User: The target is a bacterial Zn-ribbon domain-containing OB-fold protein.

Target sequence: MERWVYPTTGLRPEDIEQGRVLTTRAPLRGEYAWDAGVAVGRFLAELKNGRLIGRRCRSCGRVMIPPRMFCEQCFRPTDEWVPLADTGTVITFSVCTISWDMRRLEVPEVPAVIAIDGASPGMGILHKLGEVGQTLEEILQRVRVGMRVQAVWKPPHEREGAITDIRYFRPLEA

Starting minibinder: GHYSDEDMARLEALAREIAEEFRRRGPDADEDPDVRDLMQKFIVVAKSMGMDPYNAEVFTEFFIGQ

The two are predicted to dock like this:
Amino acid sequence: MERWVYPTTGLRPEDIEQGRVLTTRAPLRGEYAWDAGVAVGRFLAELKNGRLIGRRCRSCGRVMIPPRMFCEQCFRPTDEWVPLADTGTVITFSVCTISWDMRRLEVPEVPAVIAIDGASPGMGILHKLGEVGQTLEEILQRVRVGMRVQAVWKPPHEREGAITDIRYFRPLEA
Amino acid sequence: GHYSDEDMARLEALAREIAEEFRRRGPDADEDPDVRDLMQKFIVVAKSMGMDPYNAEVFTEFFIGQ
Repeated sequence: MERWVYPTTGLRPEDIEQGRVLTTRAPLRGEYAWDAGVAVGRFLAELKNGRLIGRRCRSCGRVMIPPRMFCEQCFRPTDEWVPLADTGTVITFSVCTISWDMRRLEVPEVPAVIAIDGASPGMGILHKLGEVGQTLEEILQRVRVGMRVQAVWKPPHEREGAITDIRYFRPLEA
Repeated sequence: GHYSDEDMARLEALAREIAEEFRRRGPDADEDPDVRDLMQKFIVVAKSMGMDPYNAEVFTEFFIGQ
């Protein structure tokens, strides 16, 4: 299968002939599991370069992250790419002591939704917090909704164009 | 909603055309007014079929050969 990622991606006849897109109405997450499209492809490429990028709809002014090529609020294409900071604010978080494969974690994981500075309210990315404690008690004392955070990136040579190019978000020092 | 084969074929043809423009011009293809007109046309057709904009975008992106 020929994969389309920024100008090099080609649409292949068998993808159309199979009709999977037409019958599944696949969610955006399913799309991330396969091949990248225009918005996803640009987002991943910028991650490899240590940057976050969004899209703006000129009609309503919303700046979306992850970026979207269509504005759901205005029912029209979005207009421009917007470079964004790698800092933000914790909107929600969870503290997990058991991994997805039912193994007990030595250090709890802290998945969070982070509102990226410069993006519109209600927009953010799912990631994890780090440098927030080693035990459940420590983490619950350190982490708060509204807490300021900054991305901790993999070094450039380890980046592969994936969300894990950000290792985690750490507290910004007040 | 329920979609006819004719409606889906029309949507697919627009998606193919849009995907080809992005392949040819790159990630900024939608700066071209003709490409923006195609994208708007696609969205209008999708809306008339009862498809919400989120699913329409996923349809277009998935169509590219994921």

All structures and outcomes here are predictions, untested by experiment.

Imagine a binder that differs from the start only by V58N. How would its predicted affinity compare?

Model: Binder Val58, in helix 3, has no stable target contact. Predicted affinity is far lower. The variant cannot be placed reliably on the target, and the contacts don't explain why.

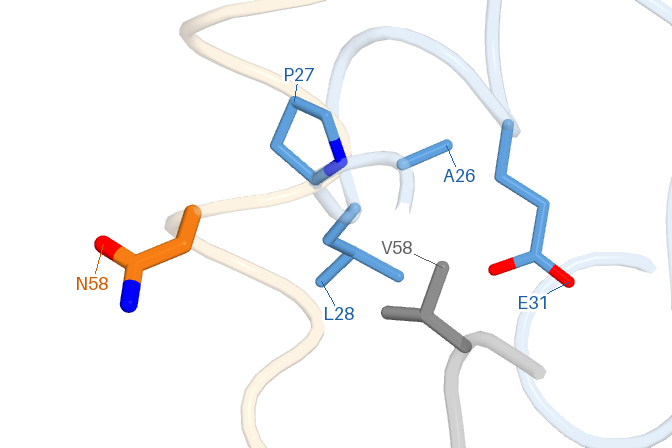
V58N overlaid on the earlier pose, with the old side chain gray, the new one orange, and target Ala26, Pro27, Leu28 and Glu31 blue. Each close-up shows one of several predicted models, with close polar atoms joined by dashes; the text counts only contacts that most of the models share.

User: Is E57W predicted to bind better or worse than the running best?

Model: Binder Glu57, in helix 3, lies against target Arg68, Met69 and Phe70 and hydrogen-bonds to Met69's backbone. Predicted binding is far worse. No dependable complex emerges, perhaps because a bulky indole cannot reproduce that polar fit.

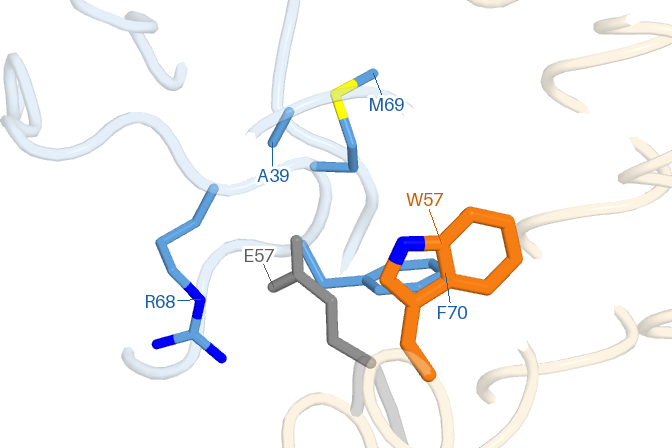
E57W overlaid on the earlier pose, with target Arg68, Met69 and Phe70.

User: Is G65W expected to be worse at binding?

Model: Binder Gly65, in helix 3, only grazes target Asp35. The variant is predicted to be much worse. Its placement is uncertain; there may be no room for tryptophan.

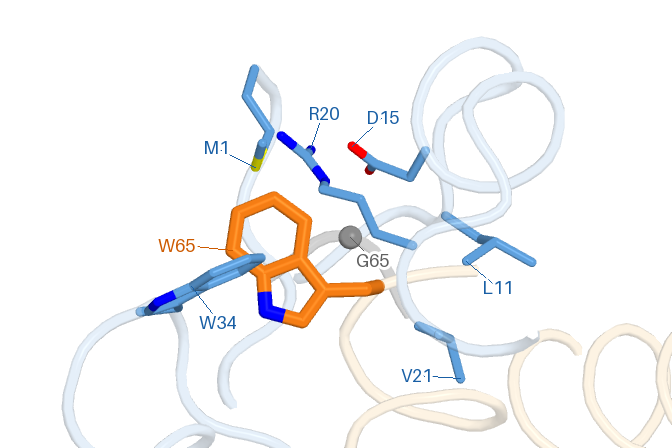
G65W overlaid on the earlier pose, with target Arg20, Val21 and Trp34.

User: How would modelled affinity compare with Y54F?

Model: Binder Tyr54, in helix 3, has no consistent target partner. Expected affinity is lower. The phenylalanine meets target Phe70, Cys71 and Glu72, but the binder sits differently, so losing the hydroxyl may favor a poorer arrangement.

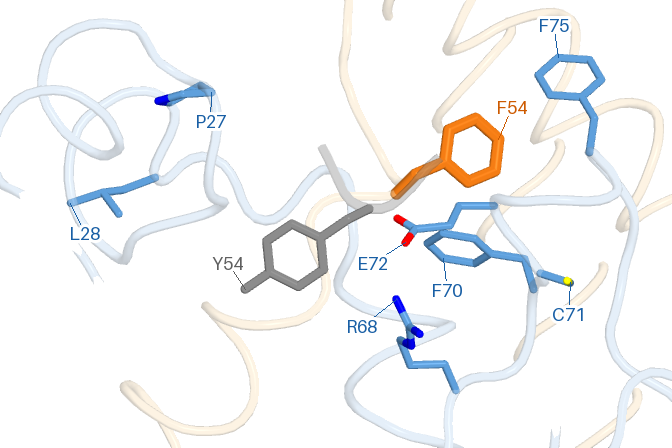
Y54F with target Phe70, Cys71 and Glu72.

User: I'm deciding whether to order K47L. Is it predicted to be better or worse?

Model: Binder Lys47, in helix 2, rests against target Phe75. Predicted binding drops sharply. No clear binding mode remains, suggesting that lysine's long, positively charged side chain suits this aromatic ring better than branched leucine.

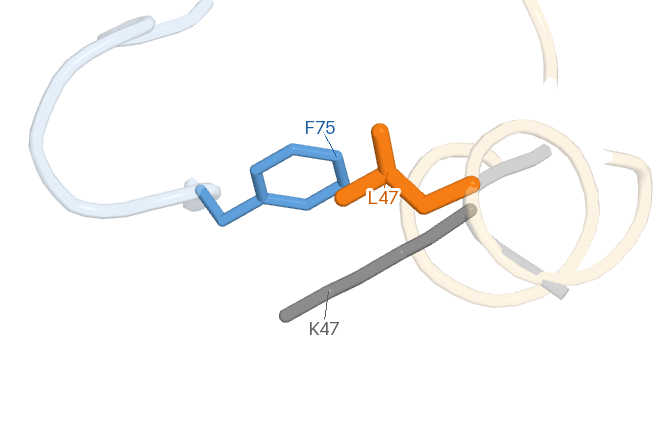
K47L overlaid on the earlier pose, with target Phe75.

User: Is Y3F+V58S expected to be worse than the running best?

Model: Neither the binder's loop residue Tyr3 nor its Val58 touches the target consistently. Modelled binding is far worse. The complex is poorly defined, and the contacts implicate neither substitution in particular.

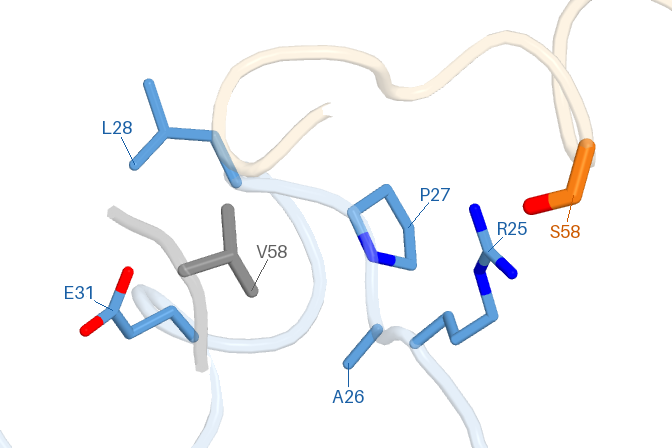
V58S overlaid on the earlier pose, with target Arg25, Pro27 and Leu28.

User: Suppose the only change is P53N. How does predicted affinity compare?

Model: Binder Pro53, at the start of helix 3, sits against target Glu72 and Phe75. Computed affinity is much lower. The binder finds no reliable position; proline probably offers a rigid helix start and a nonpolar surface that asparagine lacks.

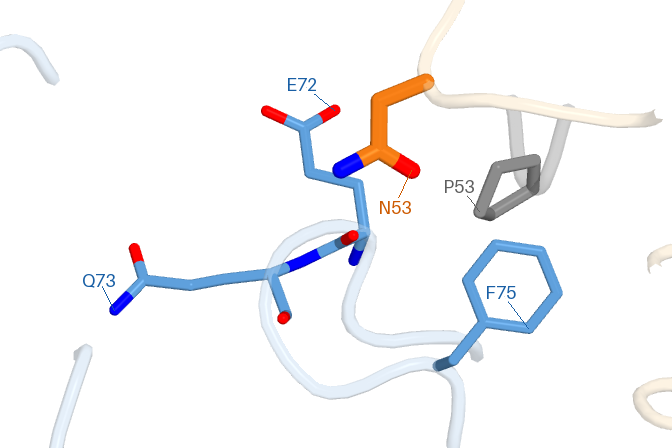
P53N overlaid on the earlier pose, with target Glu72, Gln73 and Phe75.

User: Is V44D expected to bind better or worse?

Model: Binder Val44, in helix 2, makes no lasting target contact. Predicted binding improves, making this the running best. The aspartate just brushes target Phe75, while the binder shifts and its Asp30 meets target Met69. The benefit may come indirectly from that repositioning.

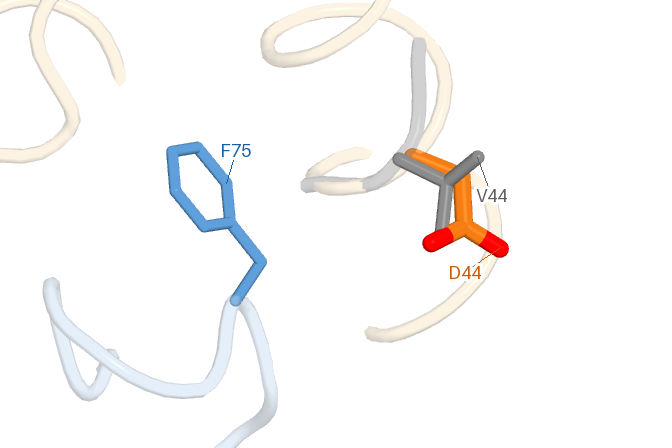
V44D with target Phe75, the old binder overlaid on the new pose.

User: With V44D carried forward, is E57R predicted to be worse?

Model: Binder Glu57 still contacts target Arg68, Met69 and Phe70, with its backbone hydrogen bond intact. Predicted binding is far worse. No convincing complex forms, plausibly because the substitution puts a positive charge beside target Arg68.

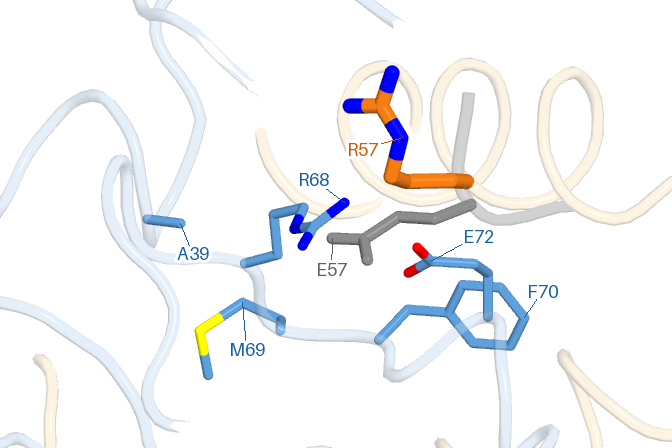
E57R with target Arg68, Met69 and Phe70.

User: Imagine adding R36Q+E61L. How would computed affinity compare?

Model: Binder Arg36, in helix 2, forms a salt bridge with target Asp79 and hydrogen-bonds to the backbone of Pro77 and Thr78, despite the target's nearby Arg55 and Arg76. Binder Glu61, in helix 3, touches target Gly37. Expected affinity is far lower. Placement becomes unreliable; losing the arginine's network could contribute, but this pair doesn't isolate it.

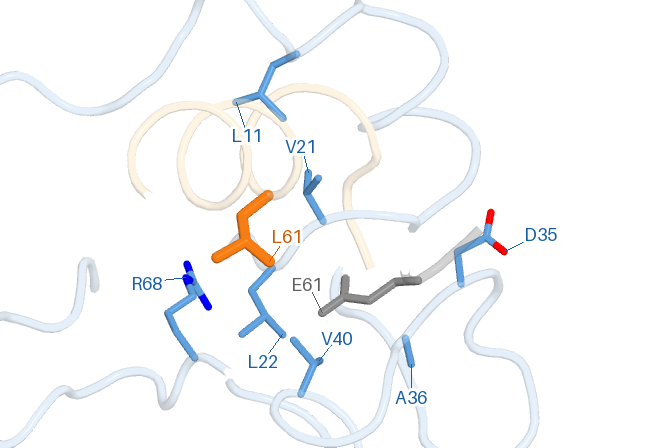
E61L overlaid on the earlier pose, with target Asp35, Ala36 and Val40.

User: I'm considering Q40R. Is it expected to be better or worse?

Model: Binder Gln40, in helix 2, hydrogen-bonds to target Phe75's backbone and leans on target Arg76. Predicted binding falls steeply. The new arginine still touches Arg76, so repulsion is the likely cause. The binder also shifts, and its Arg36 loses the hydrogen bond to target Pro77.

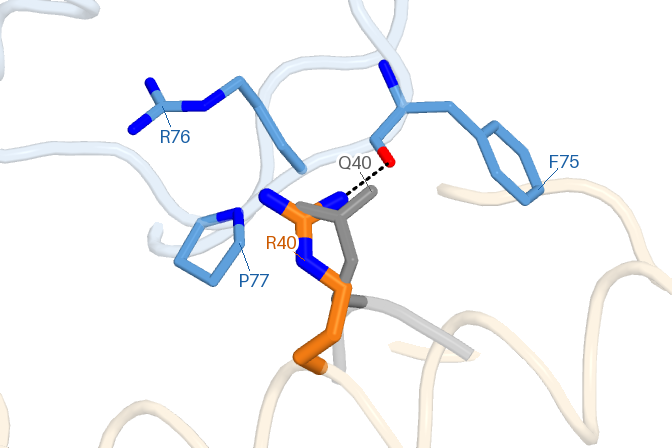
Q40R with target Phe75, Arg76 and Pro77.

User: Is R36I+Y54W predicted to be worse at binding?

Model: Binder Arg36 engages target Pro77, Thr78 and Asp79, and binder Tyr54 now touches target Arg68. The pair is predicted to be much worse. No trustworthy arrangement appears. Isoleucine cannot make arginine's polar contacts, though tryptophan's bulk may also matter.

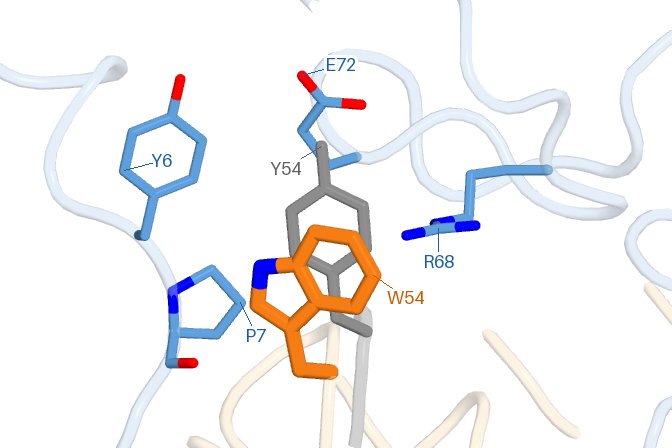
Y54W overlaid on the earlier pose, with target Arg68 and Glu72.

User: How would predicted affinity compare with E61L alone?

Model: Binder Glu61 lies against target Gly37. Modelled affinity is far lower. Leucine reaches target Val40 instead and the binder moves. Its Phe22 and Pro27 gain contacts, but its Asp30 and Glu57 lose their packing against target Met69, as does its Gln40 against target Arg76. Glutamate may help keep the binder aligned.

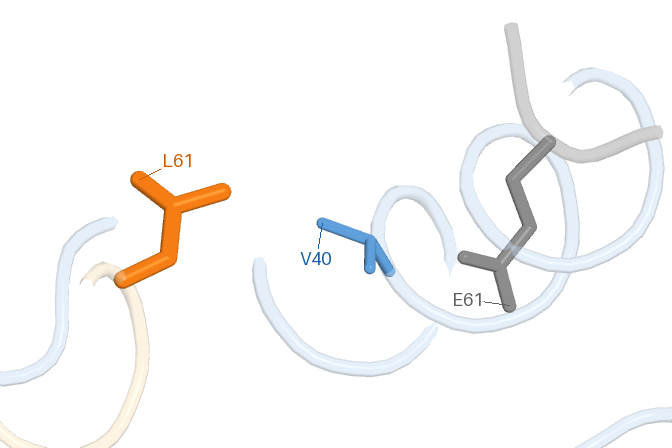
E61L with target Val40, the old binder overlaid on the new pose.

User: Is E57Q+F62I predicted to bind better or worse?

Model: Binder Glu57 engages target Arg68, Met69 and Phe70, while Phe62, in the same helix, skims target Asp35. Predicted binding is worse. In a shifted pose, glutamine keeps Arg68 and Phe70 but loses Met69 and its hydrogen bond, and isoleucine has no stable partner. Losing that bond and the negative charge may be responsible, though F62I could contribute.

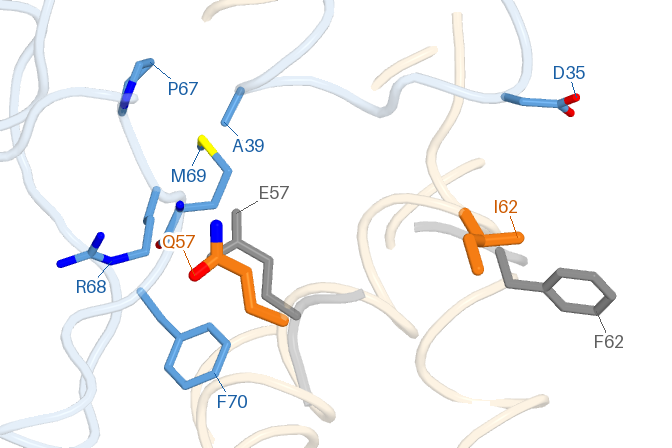
E57Q+F62I with target Asp35, Arg68, Met69 and Phe70.

User: Is N55D expected to be worse than the running best?

Model: Binder Asn55, in helix 3, has no persistent target contact. The variant is predicted to bind better and becomes the running best. The pose adjusts, but aspartate finds no steady partner either, so the contacts leave the gain unexplained.

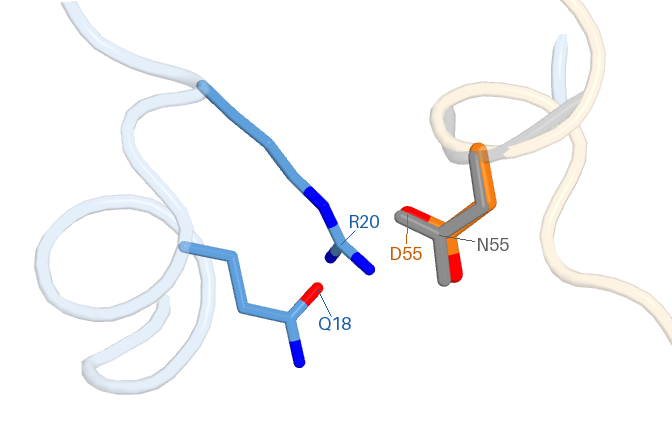
N55D with target Gln18 and Arg20, the old binder overlaid on the new pose.

User: Imagine V58N on top of V44D+N55D. How would modelled affinity compare?

Model: Binder Val58 still lacks a regular target partner. Predicted affinity is roughly unchanged, and the running best stays. Asparagine also lacks one, although a shift lets binder Glu61 hydrogen-bond to target Val38's backbone. This substitution is very costly in the starting design, so its effect apparently depends on the surrounding sequence.

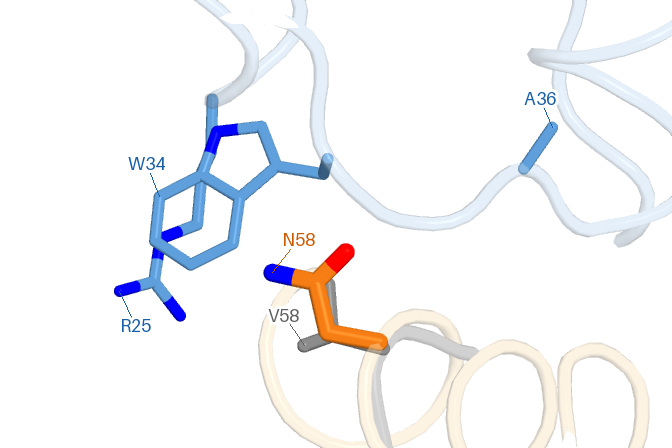
V58N with target Arg25, Trp34 and Ala36.

User: I'm deciding whether to order D52S+T60L. Is it predicted to be better or worse?

Model: Neither binder Asp52, in a loop, nor Thr60, in helix 3, contacts the target steadily. Predicted binding improves, and both substitutions join the running best. Leucine settles against target Met69 and Phe70, while serine grazes target Gln18. As the binder shifts, its Phe22 replaces its Asp30 against target Met69, its Asp28 forms a salt bridge with target Arg42, and its Tyr54 reaches target Glu17. Better coverage of the hydrophobic patch is a plausible reason, but neither substitution is assessed alone.

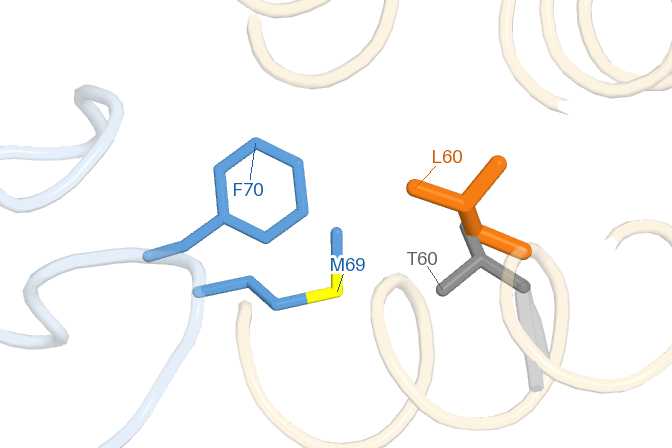
T60L with target Met69 and Phe70.

User: Which design is best overall?

Model: It is V44D+D52S+N55D+T60L, predicted to bind far better than the start, with a confidently modelled interface.

Its sequence: GHYSDEDMARLEALAREIAEEFRRRGPDADEDPDVRDLMQKFIDVAKSMGMSPYDAEVFLEFFIGQ

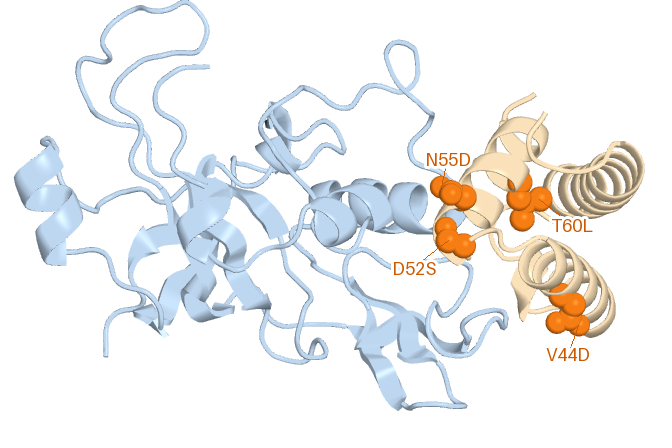
The whole final complex, with the target pale blue, the binder pale orange and side chains that differ from the start as orange spheres.

User: What does this target want from a binder?

Model: The predictions favor hydrophobic cover for the target's loop residues Met69, Phe70 and Phe75, supplied by binder Phe22, Met39, Phe42, Ile43 and Leu60. Binder Lys47 and Pro53 also meet target Phe75, where a long cationic side chain and a rigid ring appear preferred.

Around that patch, they favor matched polar groups. Binder Glu57 pairs with target Arg68 and the Met69 backbone, and binder Arg36 with target Asp79 and the neighboring backbone. Binder Gln40 and Glu61 hydrogen-bond to the target backbone at Phe75 and Val38, while binder Asp28 and Asp30 pair with target Arg42 and Arg55. Aspartate is also favored at binder positions 44 and 55, despite little direct contact.

On the binder, the predictions argue against arginine at 40 or 57, where it faces target arginines, as well as tryptophan at 57 or 65, leucine at 47 or 61, asparagine at 53, and removing the hydroxyl of Tyr54.